Side-chain swaps in a minibinder against an Erysipelotrichaceae protein

The target is a protein annotated as Molybdopterin, from an Erysipelotrichaceae bacterium, or possibly one domain of it.

Target sequence: MNKQVICIVCPKGCKVTVSKQDGVYTTTGNACIRGNVYGIQEATEPKRVLTTTVKINGASIPRCPVVSSAPILKDDLFKVISLLEAVELTAPVHINQVICANVLGSGIDMIAAKTMEKKHDL

Starting design, an 84-residue minibinder: GLDDFIEMIKKHMEVAKKYLPDYDKVSEKDVQAFKANFNIVSKLANDKEKALKLFRKMFPDNSDEEYEKAYEKLKKIMEDFLNQ

Folding the sequences together gives this model.
């Protein structure tokens, strides 16, 4: 595993390369030990884009697809999914509409992945 | 944890209450974000069973008393937001 991260600990902004060999993490490109610690932490915190559905009323189908605006920490995915189970939308919903903002204080939003039209007279 | 989650909601609602009157300088995205989160918080504050179920699911390592206190804080947050 080789992963490059930008260290934000100080104004230098080192491009730190994090490598793993036989269970041992090493770094290059860091100017100080703080860049080593930061790089390893950032490289070892797995993240994934979250895609799922939420309940919607007044549309032709009762689920609205939603997606995260950026990758979410894997350890937070279950909490975000749980929060989204409490969400109940009303059509219409527009693509990219914010469904839940700043989930768990992450700065990441859940947004609508497609437009959901209001069904007529039904 | 649970206490941190509730405090985050409180601060979000307080910021919104303080700065929404200046909405000539607030982006449409910020307004949409507030409305989205307000709808969620409002629904949870008005449905204790749903709110407690959510708290237990998100933060399973709390006591029943802690979940009850979290719900009462959520209600207070919404009440304070609506009272002006």
């Amino acid at each position: 595993m080789n992963k490059q991260v930008i260290c934000i600990v100080c104004p230098k902004g080192c491009k730190v390369t994090v490598s793993k060999q036989d269970g041992v993490y090493t770094t290059t490109g860091n100017a100080c030990i703080r860049g080593n610690v930061y790089g390893i932490q950032e490289a070892t915190e797995p993240k994934r884009v979250l895609t799922t559905t939420v309940k919607i009323n007044g549309a032709s189908i009762p689920r609205c697809p939603v997606v995260s605006s950026a990758p979410i920490l894997k350890d937070d995915l279950f909490k975000v999914i749980s929060l989204l189970e409490a969400v109940e939308l009303t059509a219409p919903v527009h693509i990219n509409q914010v469904i839940c903002a700043n989930v768990l204080g992450s700065g990441i939003d859940m947004i609508a992945a497609k437009t959901m039209e209001k069904k007529h007279d039904l | 944890g649970l206490d941190d989650f509730i405090e985050m909601i409180k601060k979000h609602m307080e910021v919104a209450k303080k700065y929404l009157p200046d909405y000539d300088k607030v982006s449409e995205k910020d307004v949409q974000a507030f409305k989205a989160n307000f709808n969620i918080v409002s629904k949870l504050a008005n449905d204790k069973e749903k709110a407690l179920k959510l708290f237990r699911k998100m933060f399973p390592d709390n006591s029943d008393e802690e979940y009850e206190k979290a719900y009462e804080k959520l209600k207070k947050i919404m009440e304070d937001f609506l009272n002006q």

All structures and binding outcomes here are computed, not measured, and may be mistaken.

The binder lays three helices against the target. From helix 1, Phe5 and Met8 cover target Leu104. Helix 2 follows the target's loops: Ala36 rests on target Val98 and Ile99, Ile40 meets target Val87 and Cys100, and Gln32, Asn37 and Lys43 hydrogen-bond to the target's backbone. Helix 3 and the loop after it face the target helix spanning Phe78 to Ala86. Each variant is made from, and compared with, the best design so far, called the parent.

1. Binder Leu54 to Ala and Phe59 to Ile alter residues resting on target Ser82 and Leu83, and on Lys79, respectively. The variant ranks far worse than the parent. No reliable binding pose emerges, but shrinking both side chains may leave gaps along the target helix.

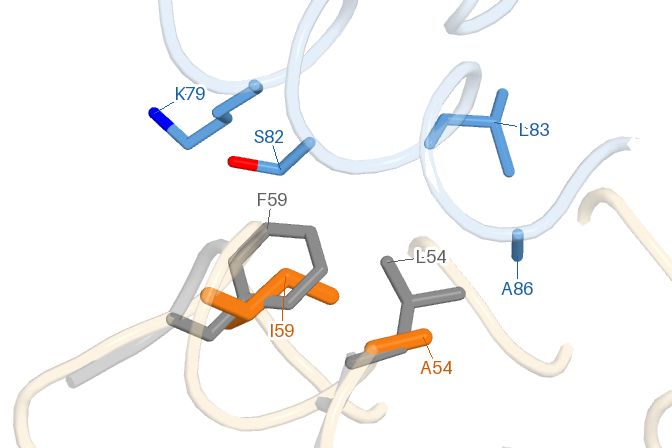
Binder Leu54 to Ala and Phe59 to Ile, with old side chains gray, new ones orange, and target Lys79, Ser82 and Leu83 blue. Dashes in these pictures mark polar contacts in a single prediction; the text goes by what most predictions agree on, which may be fewer bonds.

2. The swaps are Phe5 to Trp, at target Leu104, and Phe59 to Leu, at target Lys79. This pair scores far below the parent, and its placement is uncertain. The larger indole may fit poorly, or leucine may not replace an aromatic face against the lysine.

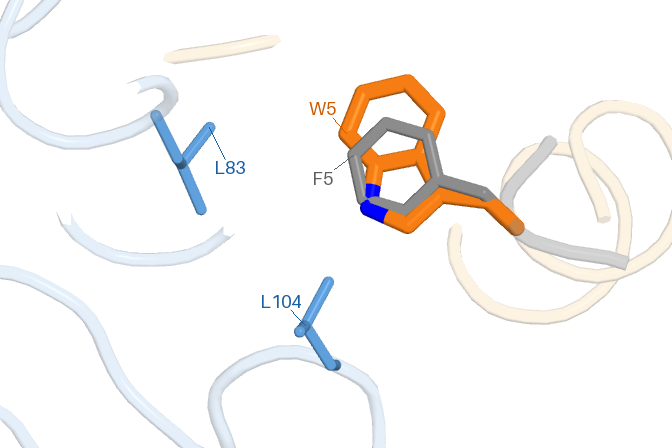
Binder Phe5 to Trp near target Leu83 and Leu104.

3. Met8 to Leu, Leu44 to Phe, Lys57 to Glu and Phe59 to Met come together. In order, the old residues touch target Leu104 and Gly105, graze Ala86, pair with Glu85, and lean on Lys79. The result ranks far worse, with no dependable pose. Repulsion between binder Glu57 and target Glu85 is plausible, though no swap is isolated.

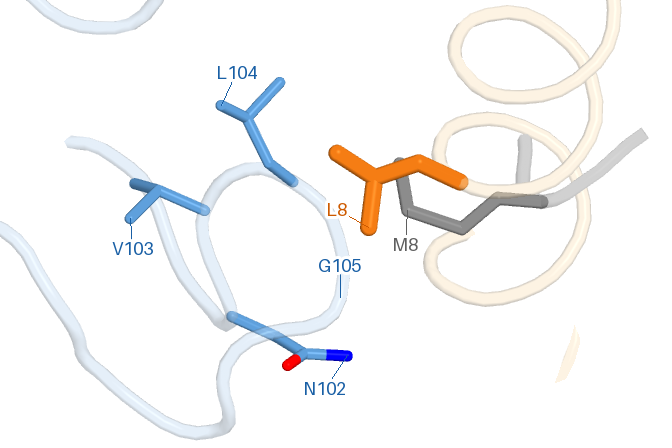
Binder Met8 to Leu beside target Leu104 and Gly105.

4. Ala36 to Glu changes the contact with target Val98 and Ile99, and Met58 to Gly that with target Lys79. The variant falls far below the parent and cannot be placed reliably. Burying a charge against hydrophobic residues is probably costly, while glycine removes packing and tends to loosen helices.

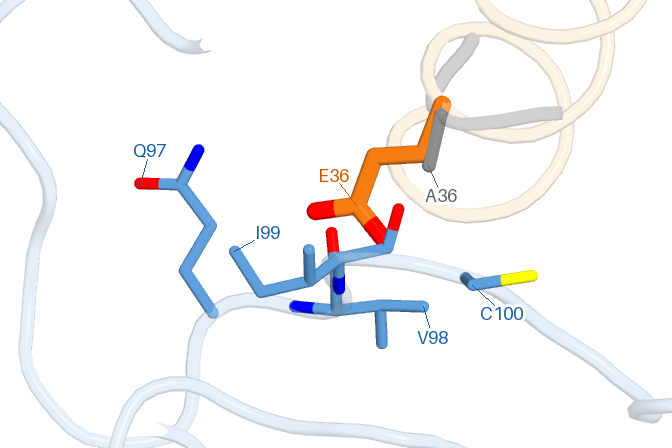
Binder Ala36 to Glu beside target Val98 and Ile99.

5. Ala36 to Leu, again at target Val98 and Ile99, accompanies Lys57 to Arg, at target Phe78, Ser82 and Glu85. The ranking is far worse, and the new contacts are uncertain. Since arginine keeps the charge, crowding at binder position 36 is a reasonable suspect.

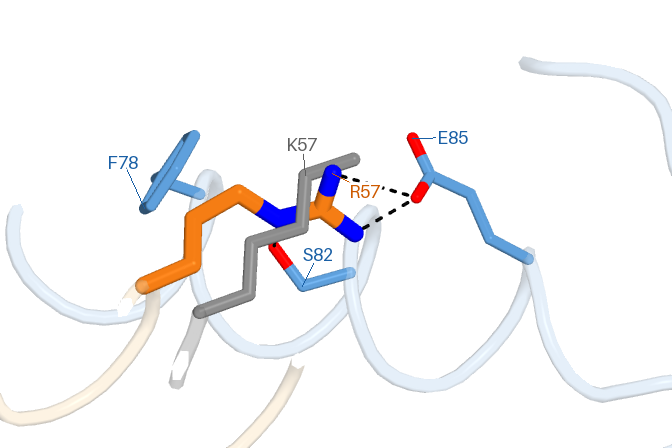
Binder Lys57 to Arg with target Phe78, Ser82 and Glu85.

6. Val26 to Leu lies in a binder loop and Lys29 to Arg in helix 2; neither old residue touches the target consistently. The variant ranks better and becomes the parent. Arg29 forms a salt bridge with target Asp109, perhaps helped by its longer reach and broad guanidinium group. Leu26 makes no lasting contact but could contribute indirectly.

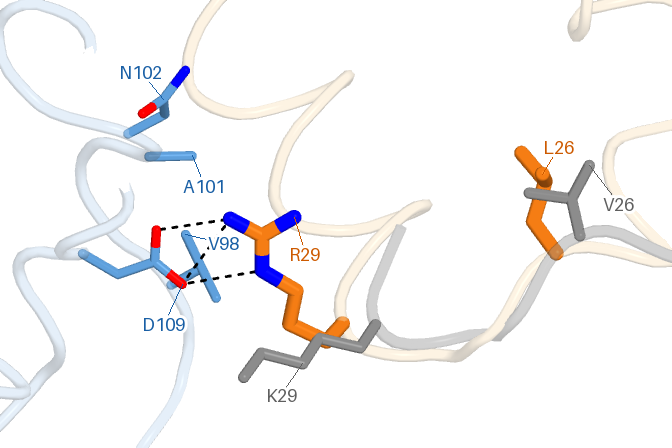
Binder Lys29 to Arg and Val26 to Leu, with target Val98, Asn102 and Asp109.

7. Ile40 to His changes the residue on target Val87 and Cys100. With it come Lys50 to Pro, Leu54 to Gln and Lys57 to Glu, whose old contacts include target Ala86, Leu83 and Glu85, respectively. The combination scores far below the parent and has no clear pose. Polar groups at packing sites, a proline within a helix and a reversed charge could each be responsible.

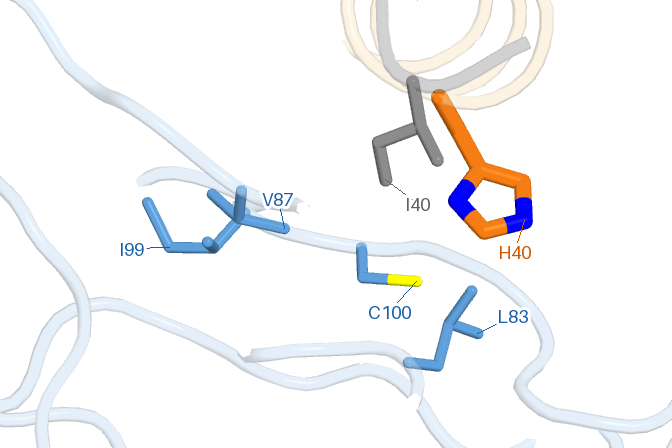
Binder Ile40 to His near target Val87 and Cys100.

8. Arg29 to Leu replaces the partner of target Asp109, and Gln32 to Leu replaces a residue that touches target Gln97 and hydrogen-bonds to the Val98 backbone. This variant ranks far worse. Its pose is unresolved, but leucine's side chain can make neither polar interaction, which likely matters.

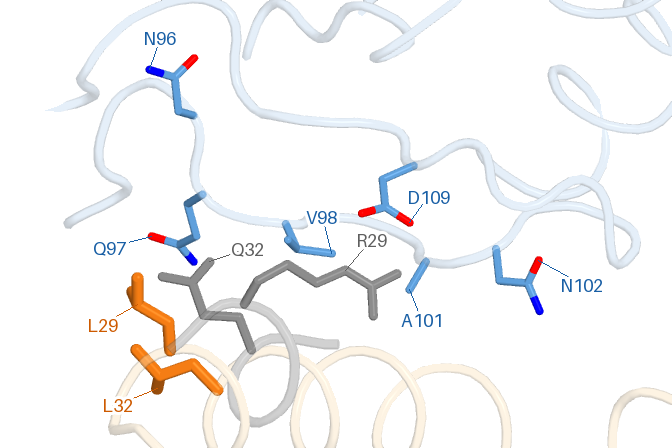
Binder Arg29 to Leu and Gln32 to Leu, with target Gln97, Val98 and Asp109.

9. Phe5 to Met and Lys50 to Arg alter the contacts with target Leu104 and Ala86, respectively. The pair scores below the parent. Met5 only grazes the leucine, and Arg50 has no persistent partner. Both swaps preserve chemical class, yet both seem to give up useful packing.

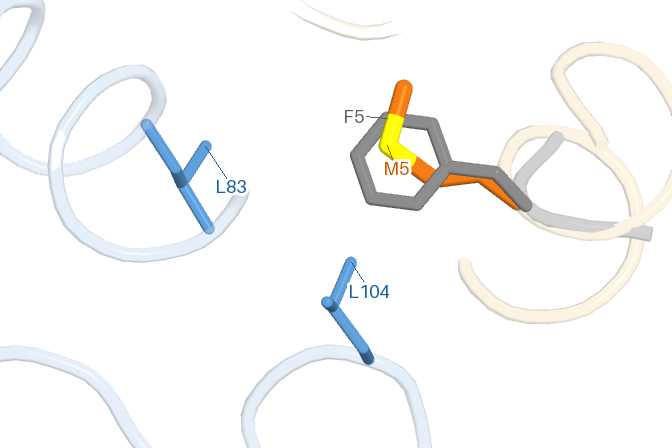
Binder Phe5 to Met near target Leu83 and Leu104.

10. Met8 to Glu, at target Leu104 and Gly105, joins Asn37 to Thr, where asparagine hydrogen-bonds to the backbone of target Ala101. The variant ranks worse. Glu8 retains only the glycine contact, and the shorter Thr37 loses the hydrogen bond. Binder Phe5 gains target Leu83, while binder Ala36 loses target Ile99. The losses apparently outweigh the gain.

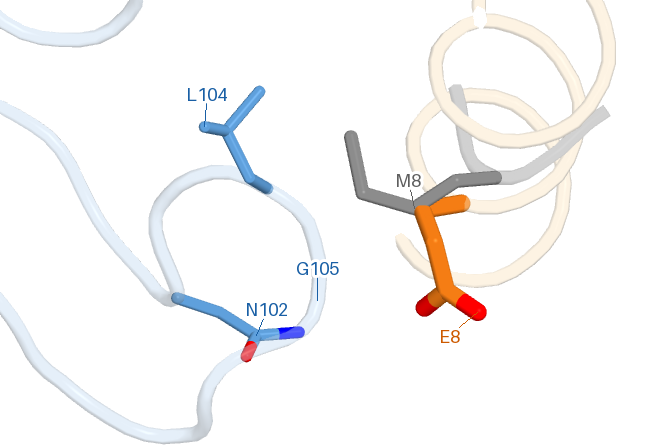
Binder Met8 to Glu beside target Asn102, Leu104 and Gly105.

11. Lys50 to Tyr and Leu54 to Phe change the face of helix 3 that meets target Ala86, Ser82 and Leu83. Together they rank far worse. No trustworthy pose is found; two aromatic rings may be too bulky to fit between the helices.

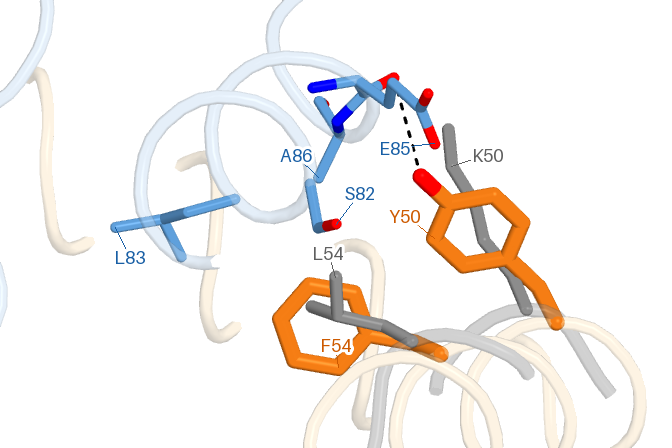
Binder Leu54 to Phe and Lys50 to Tyr, with target Ser82, Leu83 and Ala86.

12. The swaps are His12 to Glu, Tyr19 to Lys, Asp22 to His and Leu54 to Thr. Only Leu54 has steady target contacts beforehand, with Ser82 and Leu83. The variant scores above the parent, and all four swaps carry forward. Glu12 hydrogen-bonds to target Asn102, Thr54 keeps target Leu83, and Lys19 and His22 remain without regular partners. Binder Phe5 gains target Leu83 and Met58 gains target Ser82, while Lys57 leaves target Phe78. The new bond and the repacking may both help.

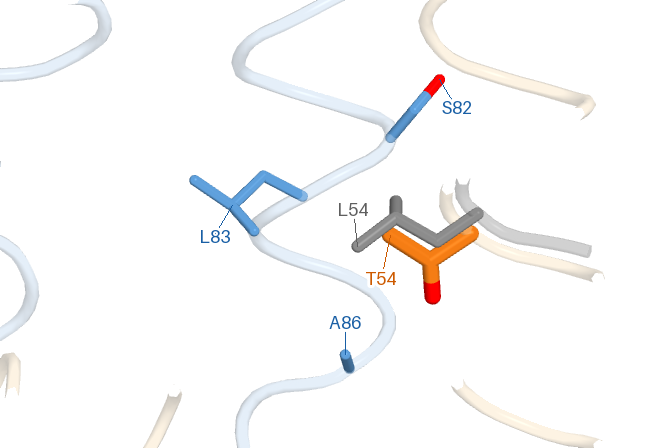
Binder Leu54 to Thr with target Ser82, Leu83 and Ala86.

13. Lys57 to Leu replaces the salt-bridge partner of target Glu85, and Met58 to Glu replaces the residue now lying across target Lys79, Ser82 and Leu83. The outcome is a far worse ranking, without a reliable pose. Leucine cannot keep the ion pair, and a carboxylate probably suits this packing site poorly, despite the nearby target lysine.

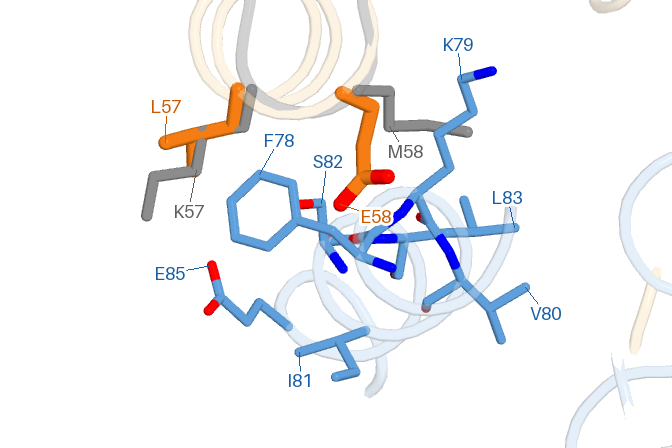
Binder Met58 to Glu and Lys57 to Leu, with target Lys79, Leu83 and Glu85.

14. Glu12 to Lys changes the partner of target Asn102, and Met58 to Phe the residue on target Lys79, Ser82 and Leu83. This variant scores far below the parent and cannot be positioned with confidence. Lysine cannot accept a hydrogen bond as glutamate does, and a rigid ring may not follow the surface as methionine can.

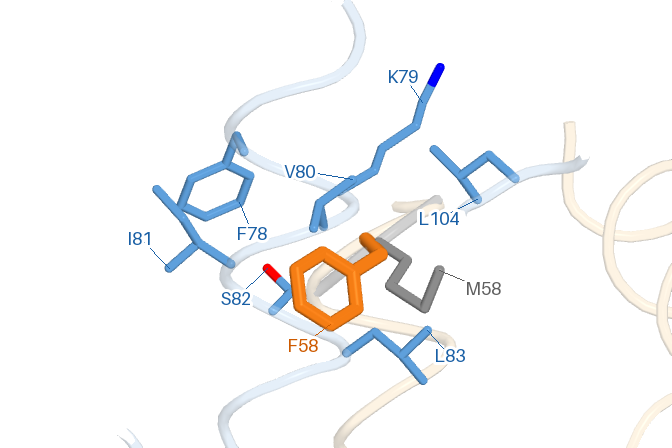
Binder Met58 to Phe near target Lys79, Ser82 and Leu83.

15. Met8 to Ile, Ala33 to Met, Ala36 to Trp and Met58 to Tyr span all three contacting helices. In order, the old residues cover target Leu104, brush Val98 and Ala101, rest on Val98 and Ile99, and meet Lys79, Ser82 and Leu83. The set ranks far worse, and its geometry is uncertain. Three swaps add considerable bulk, which could hold the surfaces apart.

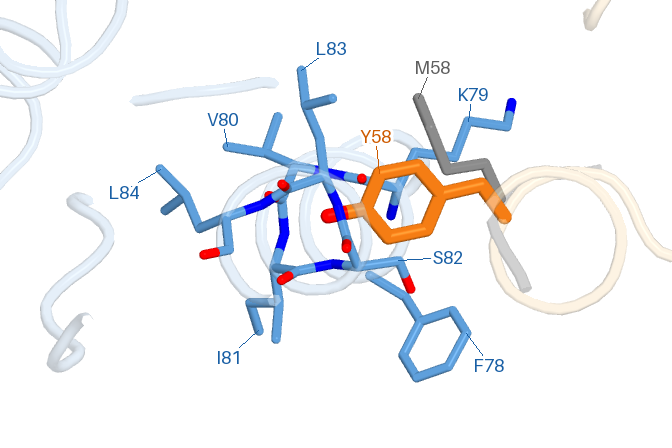
Binder Met58 to Tyr near target Lys79, Ser82 and Leu83.

16. Tyr23 to Arg alters a loop residue with no steady target contact, and Thr54 to Ile one touching target Leu83. The variant ranks better and takes over as parent. Ile54 now lies against target Glu85 and Ala86, while Arg23 finds no lasting partner. Binder Lys43 and Leu44 settle onto target Ala86, Lys50 trades that contact for a hydrogen bond to the target's Glu85 backbone, and Met58 loses target Ser82. A closer fit at this end of the target helix may explain the gain, though neither swap is tested alone.

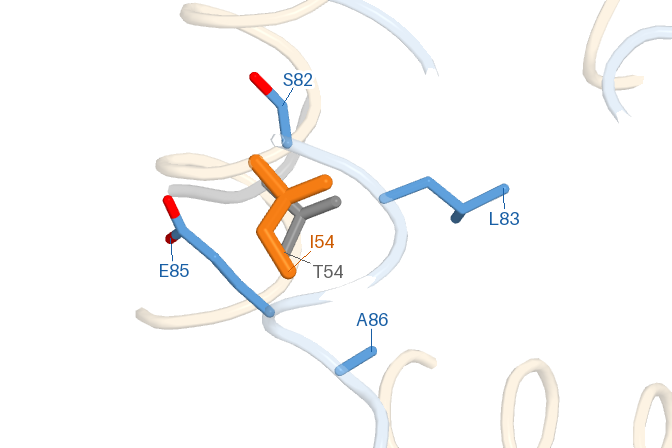
Binder Thr54 to Ile with target Leu83, Glu85 and Ala86.

17. Met8 to Tyr, at target Leu104, is paired with Ile40 to Ser, at target Val87 and Cys100. The variant scores far below the parent. Tyr8 touches target Leu104 and Gly105 and hydrogen-bonds to the Asn102 backbone, and binder Lys50 regains target Ala86. However, Ser40 makes no steady contact, and binder Ala36 loses target Val98. The added contacts apparently cannot repay the lost hydrophobic packing.

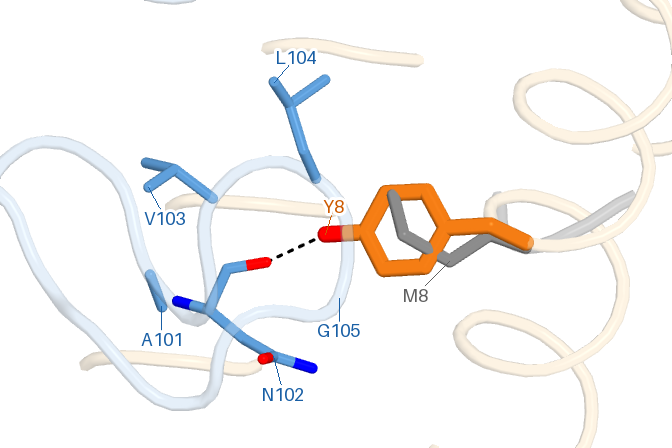
Binder Met8 to Tyr beside target Asn102, Leu104 and Gly105.

The best design is variant 16, which ranks far better than the start and has a confidently predicted interface. Relative to the start, it carries His12 to Glu, Tyr19 to Lys, Asp22 to His, Tyr23 to Arg, Val26 to Leu, Lys29 to Arg and Leu54 to Ile.

Final sequence: GLDDFIEMIKKEMEVAKKKLPHRDKLSERDVQAFKANFNIVSKLANDKEKALKIFRKMFPDNSDEEYEKAYEKLKKIMEDFLNQ

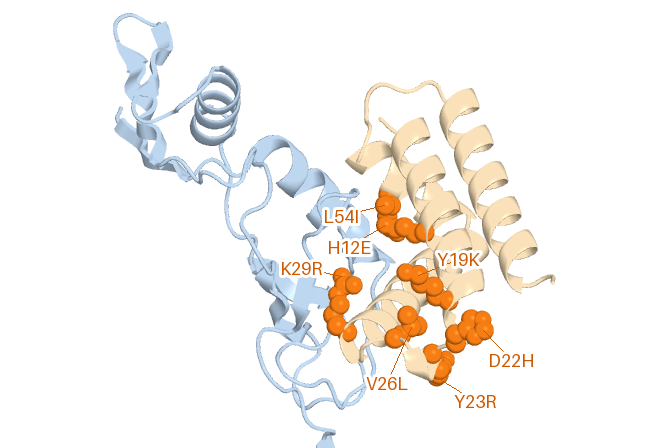
The final complex, with target pale blue, binder pale orange, and side chains that differ from the start as orange spheres.

Because swaps always come in groups, preferences at single positions are inferences. The predictions favor closely fitted nonpolar side chains on the binder: Phe5 and Met8 over target Leu104, a small Ala36 against target Val98 and Ile99, Ile40 on target Val87 and Cys100, and flexible Met58 with aromatic Phe59 by target Lys79. At position 54, the beta-branched threonine and isoleucine both appear in improved designs, with isoleucine in the best.

Around this packing, the predictions favor matched polar groups: Gln32 and Asn37 bonding to the target backbone, Glu12 reaching target Asn102, and positive Arg29, Lys43 and Lys57 pairing with target Asp109, Glu88 and Glu85, respectively. They disfavor designs with bulk or charge at binder position 36, polar residues at 40, loss of the positive charge at 57, or glycine, glutamate or aromatic rings at 58.